# Antibody mutations at the surface of a Bacteroidales pyrophosphokinase

The target is 2-amino-4-hydroxy-6-hydroxymethyldihydropteridine pyrophosphokinase from Bacteroidales.

Target sequence: MIPEPQPVRVYLILGSNMGNRRRNLSTAVSLLVTQLAPWLFSDVRESEVLETEPWGMAPGSEPFLNQAISFETTVPPEPLLEVCKWVEQKLGRIAHEPEYDSEGRRIYRPRTIDIDIVLYGDRHVDTPALKIPHPQIEERDYAKRLLKQILY

Starting antibody Fv, numbered sequentially along each chain: VH: QVQLPESGPRLVKPSETLSLTCSVSGESLKGKLEYFTWIRQHPGKGLEWIGNILTLGVTKYSPSLKTRLTISIDTSKNQFYLRLNSATAADTAVYYCARNALLDEDSDKPLNAMDVWGQGTTVTVSS VL: DIVMTQSPLSLPVTPGEPASISCRSSQSLQNRYGKKQLDWYLQKPGQSPQLLIYLASNRFSGVPDRFSGSGSGTYFTLKISRVEAEDVGVYYCMQNLRAPYTFGQGTKVEIK

Backbone model:
Amino acid sequence: MIPEPQPVRVYLILGSNMGNRRRNLSTAVSLLVTQLAPWLFSDVRESEVLETEPWGMAPGSEPFLNQAISFETTVPPEPLLEVCKWVEQKLGRIAHEPEYDSEGRRIYRPRTIDIDIVLYGDRHVDTPALKIPHPQIEERDYAKRLLKQILY
Amino acid sequence: QVQLPESGPRLVKPSETLSLTCSVSGESLKGKLEYFTWIRQHPGKGLEWIGNILTLGVTKYSPSLKTRLTISIDTSKNQFYLRLNSATAADTAVYYCARNALLDEDSDKPLNAMDVWGQGTTVTVSS
Amino acid sequence: DIVMTQSPLSLPVTPGEPASISCRSSQSLQNRYGKKQLDWYLQKPGQSPQLLIYLASNRFSGVPDRFSGSGSGTYFTLKISRVEAEDVGVYYCMQNLRAPYTFGQGTKVEIK
């Protein structure tokens, strides 16, 4: 008999800059909760929704609405990433091959929803597919602000 | 069209292991989020949840069975498995595997309910 | 464990008449987002169960509109506005809020 894994508190940041952005955020949370329900050991904590500018996006892109959430789960980081990717795909994320301009810079397209795993308890994960803590937390003032609202 | 035939021995002796296979046809398990459930139905009785499996092998077991229960997946064979050790007569039942629908494609509403069921396989635990 | 109690356990019906089945849970089935984690299944004679209603009131794809679900908290109802011969079988409610996920005892609907 294998001991049951202990729940770990995980933190996600969700972003949307296409369509009904608030509905996309709430629908993404609903999909996550629905899929993870057997392995959720807490209520979901939600930050406020914060609007940010769409740097690096195609001209005319809508601003992002961003929200942080947290919950306790026994789902390991890699399966959790697969759930996040599934939610992104179902909410109409357009899967594009990376596009580059004439100067070699990456062109980003609008997304219905973008879900990043930013913290997984105290664990560090460093694989080609997944880096936790998320490397862009230090570069995103809005991310630090949102996480601070739900860390307690 | 997705189908979930169950297979395995129809007769299991007490104290032996009950082993069942759910074969998935009509979709590939590789590269997809998949959510499956094992359910059983005792003779003349209602339905009992056994456990779930999410793709990549994340499981949740019924507390009453978990000390004897293993649910597993082999994506290369497109199969899920149920293993219940130390079988007793109380394990005699029809066993179903089912796929959980995670989104109602007609209404875009999230759900987690079993929309595709196998035909069921009867297992008798008897000496 | 959340106990699910159905009533009646046996429901003889005449085709064309309405039918109603209740399902009571020992705890509220609403999650923090207000979703009612109660599903209804029908098991026709000799068949595997099939999904009818999810989240208390949503008809699953392909389910005839004579089936409707309602309720909240700890009390839920499945209604068939006009029973047809093909509607015979055993109806189960199931809570999907908290493991172990549990079914009601079943309601056998049969033609008089």

All structures and effects on binding described here are computational predictions, not measurements.

## The heavy-chain loops and their light-chain neighbors

The first mutant is heavy-chain T59Y + E105G, with the starting design as the reference. The backbone of T59 hydrogen-bonds to target W39, and E105 forms a salt bridge with target K90. The predicted effect is strongly unfavorable. No reliable binding geometry emerges. Glycine cannot pair with a lysine's charge and tyrosine needs more room than threonine, so either could be responsible.

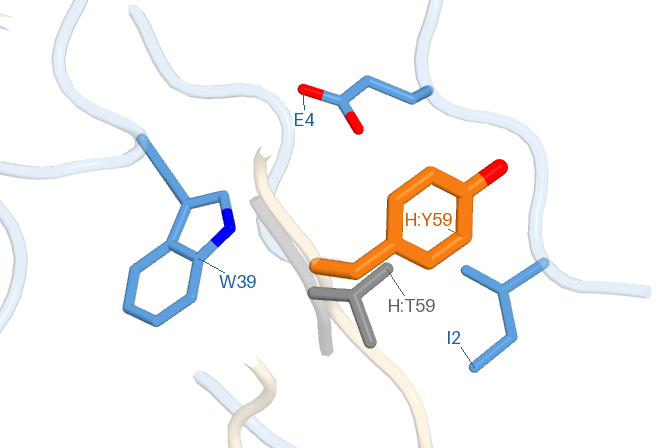
Heavy-chain T59Y near target I2, E4 and W39, with the old side chain gray, the new one orange and target residues blue. Each close-up shows one of several predicted models, with close polar atoms joined by dashes; the text counts only contacts that most of the models share.

Heavy-chain N112V + light-chain Y101F changes an asparagine that hydrogen-bonds to the backbone of target T34 and a tyrosine lying against target P38. Affinity probably rises, and this mutant becomes the reference. V112 bonds to T34 through its own backbone and packs against T34 and target Q35, while F101 stays on P38. Nearby contacts also shift, with heavy-chain K60 losing its bond to the P38 backbone. Less polar side chains may be easier to bury here, but neither mutation can be credited alone.

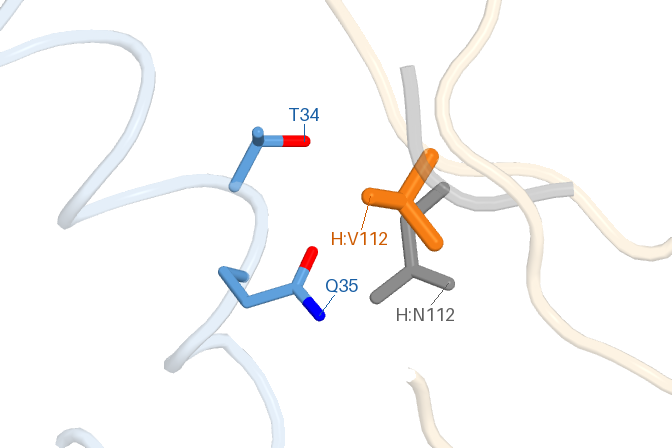
Heavy-chain N112V beside target T34 and Q35.

Heavy-chain V58P + V112T alters that new valine together with V58, which rests on target W39, V75, P76 and P79. The mutant shows reduced binding in the model. P58 loses P76, while T112 keeps only its packing on T34. Proline may constrain CDR-H2 in a way that loosens its fit to this nonpolar patch, although the threonine could also contribute.

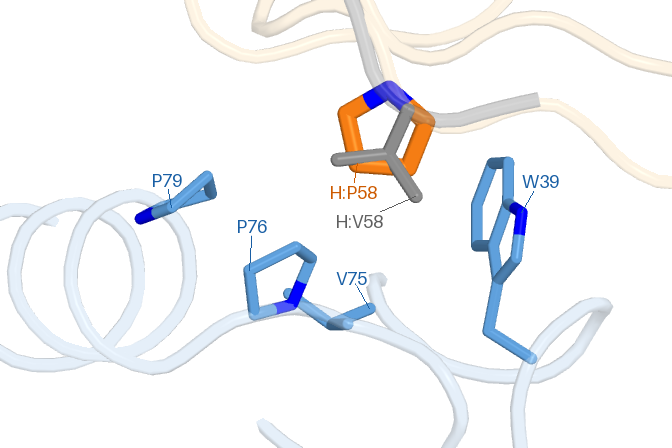
Heavy-chain V58P among target W39, V75, P76 and P79.

In heavy-chain L56F + light-chain Y33T, the original leucine touches target P79 and E82, and the tyrosine lies against target V29 and E46, hydrogen-bonding to the latter. The pair is predicted to make the antibody bind far worse. The model cannot place it with confidence. Phenylalanine may crowd the target helix, and threonine is probably too short to replace the tyrosine's contacts.

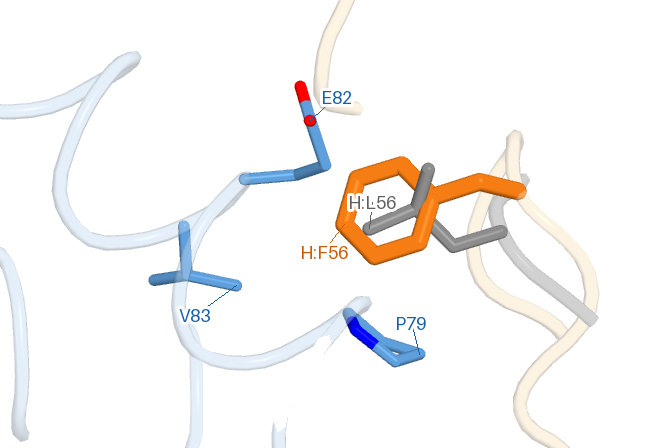
Heavy-chain L56F near target P79, E82 and V83.

Heavy-chain L56M changes the same leucine on target P79 and E82, this time alone. With it in place, predicted binding falls. Methionine keeps both partners, although the distant bond from heavy-chain V112 to target T34 disappears. The contacts offer no clear explanation; branched leucine may simply fit better than a more flexible chain.

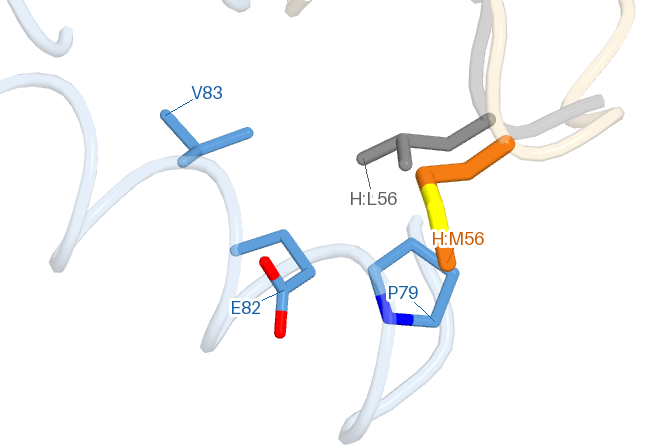
Heavy-chain L56M near target P79, E82 and V83.

## CDR-H3 and CDR-H2

Heavy-chain L102A + D108N changes two CDR-H3 residues. L102 sits against target L31, W86 and K90, and D108 touches target R23. The computed effect is highly unfavorable, with no dependable model of the complex. Alanine presumably gives up much of the hydrophobic packing, while asparagine removes a negative charge beside an arginine. Their shares of the loss cannot be separated.

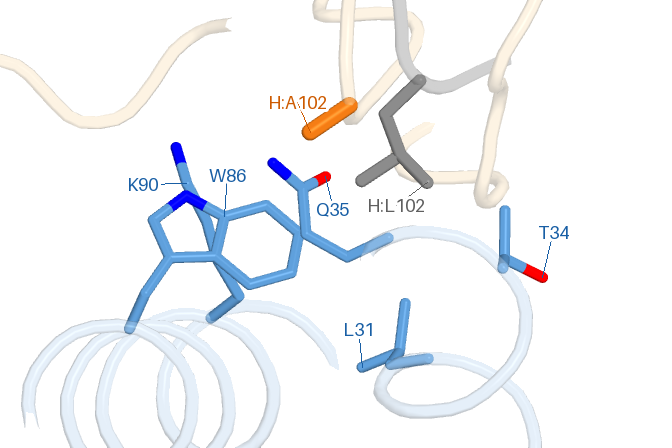
Heavy-chain L102A with target L31, T34, Q35, W86 and K90.

Heavy-chain I53N + Y61F lies in CDR-H2, where I53 only grazes target W39 and the backbone of Y61 hydrogen-bonds to target E4. Affinity probably sinks far below that of the reference, and the antibody's placement becomes uncertain. The original contacts do not explain this, since phenylalanine could retain a backbone bond. One possibility is that I53 supports the loop from within, a role poorly suited to polar asparagine.

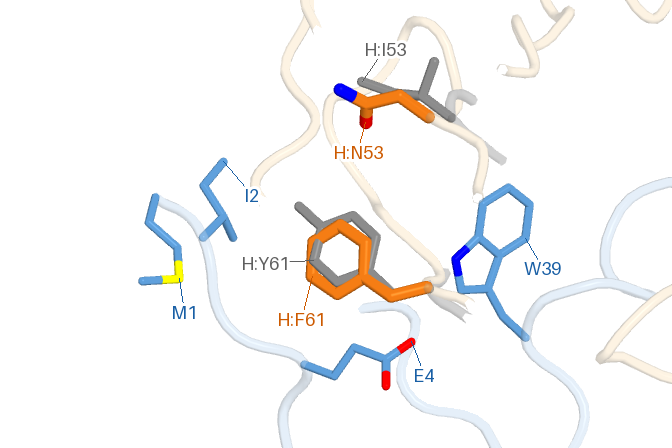
Heavy-chain I53N + Y61F near target M1, I2, E4 and W39.

Heavy-chain L54F + light-chain Y33R replaces a leucine packed on target W39 and the tyrosine at target V29 and E46. The mutant shows greatly reduced binding in the prediction. Yet F54 extends to target Q35 and V83, and R33 forms a salt bridge with E46 and hydrogen bonds with target S26 and S30. Elsewhere, heavy-chain L33 loses target Q35, L102 loses target K90, and V112 loses its bond to target T34. The new side chains may gain their contacts by disturbing the wider fit.

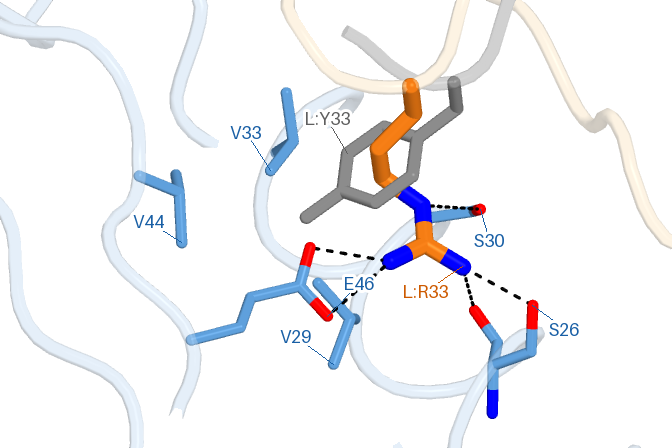
Light-chain Y33R with target S26, V29, S30, V33, V44 and E46.

Heavy-chain L102Y + light-chain A99P changes the leucine on target L31, W86 and K90 and an alanine that just brushes target P38. The model has this mutant binding much worse. Y102 retains the leucine's partners and P99 packs on P38, while the bond from heavy-chain V112 to target T34 is lost. These modest shifts hardly account for the drop. Tyrosine's bulk, or proline's restriction of CDR-L3, may impose strain.

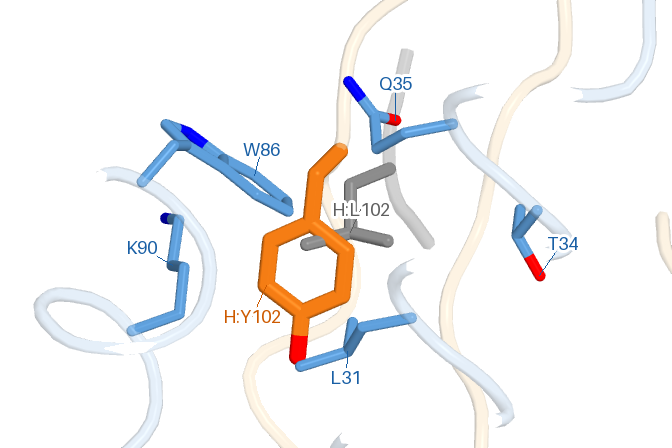
Heavy-chain L102Y with target L31, T34, Q35, W86 and K90.

## Around target Q35 and W39

Heavy-chain E34S + V58M alters a glutamate in marginal contact with target Q35 and the valine on target W39, V75, P76 and P79. With both mutations in place, predicted binding falls sharply, and no convincing complex forms. Methionine may be too long for a site that accommodates valine, though E34 could also help shape CDR-H1.

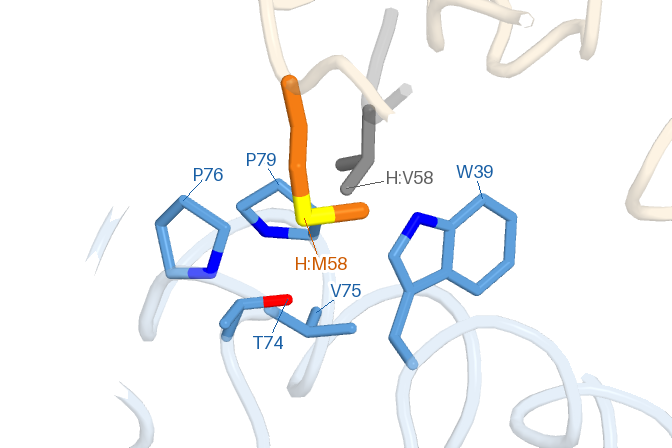
Heavy-chain V58M among target W39, T74, V75, P76 and P79.

Heavy-chain V112S removes the valine that packs on target T34 and Q35 and bonds to T34 through its backbone. It has essentially no predicted effect, and the reference keeps valine. Serine only skims both residues, so the packing and the hydrogen bond appear dispensable. Loss of that bond is therefore a weak explanation for the earlier declines. This tolerance also hints that light-chain Y101F contributed to the earlier gain, and that V58P was more costly than V112T, although neither is isolated.

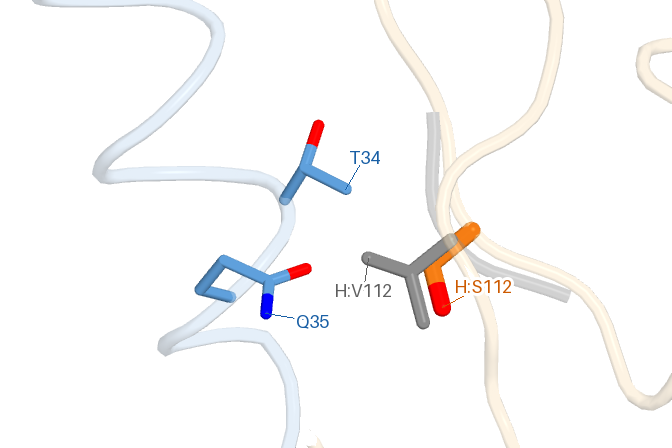
Heavy-chain V112S beside target T34 and Q35.

Heavy-chain L33G removes a CDR-H1 side chain lying against target Q35, V83 and W86. Affinity probably drops far below that of the reference. Glycine offers only a backbone hydrogen bond to Q35. Heavy-chain E34 gains contact with W86, and heavy-chain L54 with target V75 and V83, without making up the loss. This single mutation suggests that the leucine is a hydrophobic anchor, although glycine's flexibility may add to the penalty.

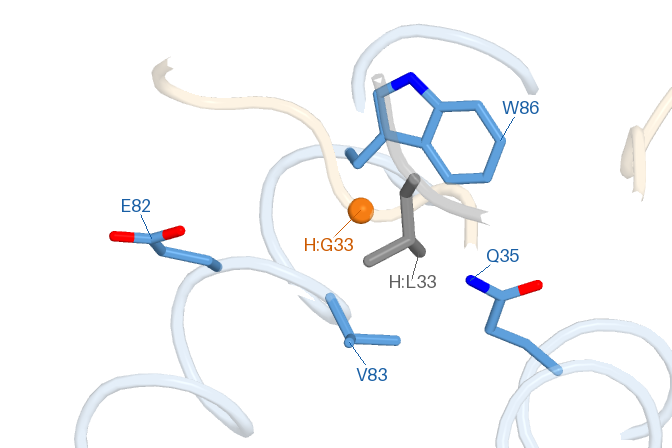
Heavy-chain L33G with target Q35, E82, V83 and W86.

Heavy-chain K60R replaces a lysine that rests on target P38 and W39. The mutant shows improved binding in the model and becomes the reference. Arginine keeps that packing, reaches target F41, hydrogen-bonds to the P38 backbone and forms a salt bridge with target E4. The charge is unchanged, so the advantage probably comes from the longer reach and the flat guanidinium group, which can both pack and donate hydrogen bonds.

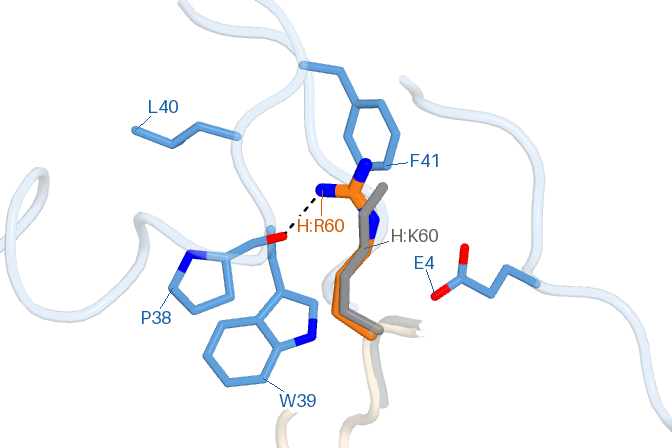
Heavy-chain K60R with target E4, P38, W39, L40 and F41.

## The edge at target S30 and T34

In heavy-chain L111Q + light-chain K35R, the original leucine makes only glancing contact with target T34, and the lysine hydrogen-bonds to target S30. The pair is predicted to make the antibody bind better, and both mutations enter the reference. Q111 remains peripheral, R35 merely brushes S30 and T34, and heavy-chain P110 gains packing on S30. Direct contacts do not explain the gain, which may reflect a small adjustment of CDR-H3.

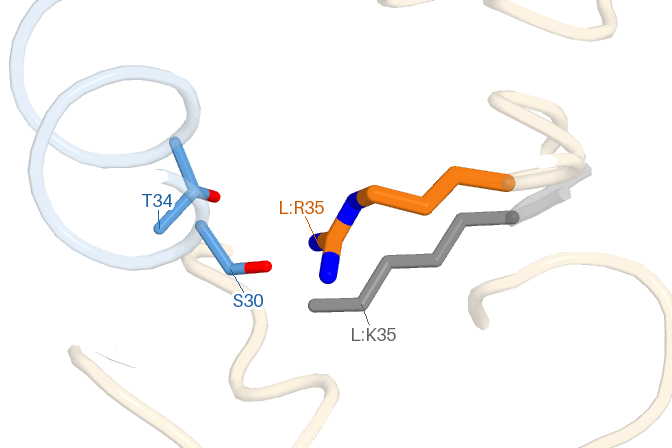
Light-chain K35R near target S30 and T34.

Light-chain R35N replaces that arginine, with its light touch on target S30 and T34. With asparagine in place, predicted binding stays about level, and the reference is unchanged. N35 makes no persistent contact with the target. A long, positive side chain thus seems unnecessary here, which points indirectly to heavy-chain L111Q as a contributor to the preceding gain.

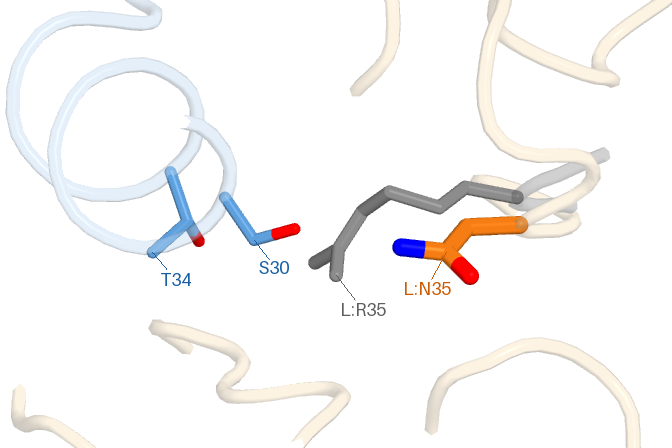
Light-chain R35N near target S30 and T34.

## What the target asks of a binder

The best design carries heavy-chain K60R + L111Q + N112V and light-chain K35R + Y101F. It is predicted to bind far better than the starting antibody, with a confidently modelled interface.

Its sequence is: VH: QVQLPESGPRLVKPSETLSLTCSVSGESLKGKLEYFTWIRQHPGKGLEWIGNILTLGVTRYSPSLKTRLTISIDTSKNQFYLRLNSATAADTAVYYCARNALLDEDSDKPQVAMDVWGQGTTVTVSS VL: DIVMTQSPLSLPVTPGEPASISCRSSQSLQNRYGRKQLDWYLQKPGQSPQLLIYLASNRFSGVPDRFSGSGSGTYFTLKISRVEAEDVGVYYCMQNLRAPFTFGQGTKVEIK

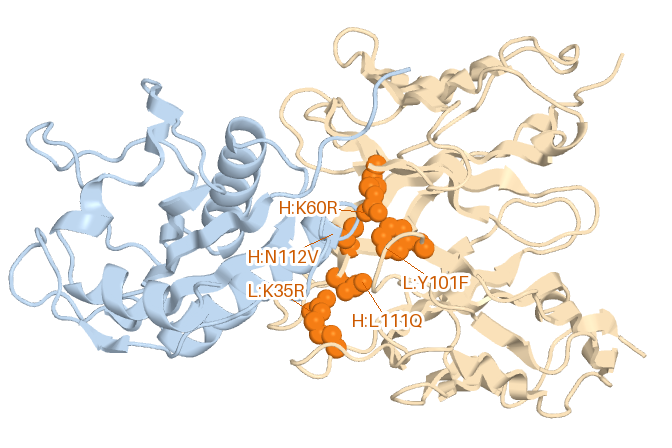
The whole final complex, with the target pale blue, the antibody pale orange and side chains that differ from the start as orange spheres.

The predictions favor aliphatic side chains of moderate size on the target's nonpolar surfaces. Heavy-chain L33 against target V83 and W86 and heavy-chain L56 against target P79 and E82 are each supported by a single mutation. Paired mutations suggest keeping heavy-chain L54 on target W39, V58 on the target's W39, V75, P76 and P79 patch, and L102 on target L31, W86 and K90.

At the target's P38 to F41 loop, the predictions favor arginine at heavy-chain 60. Its packing and its bond to the P38 backbone persist in the best design, whereas its salt bridge with E4 does not. Aromatic heavy-chain Y35 and light-chain F101 also cover P38, though their individual contributions are untested. Among polar contacts, heavy-chain E105 with target K90 and light-chain Y33 with target E46 appear worth keeping, on evidence from paired mutations only.

Heavy-chain 112 and light-chain 35 tolerate small polar residues. The predictions argue against stripping away hydrophobic anchors and, less directly, against enlarging them, adding prolines to these loops or making heavy-chain I53 polar. Extra contacts alone are a poor guide to predicted binding.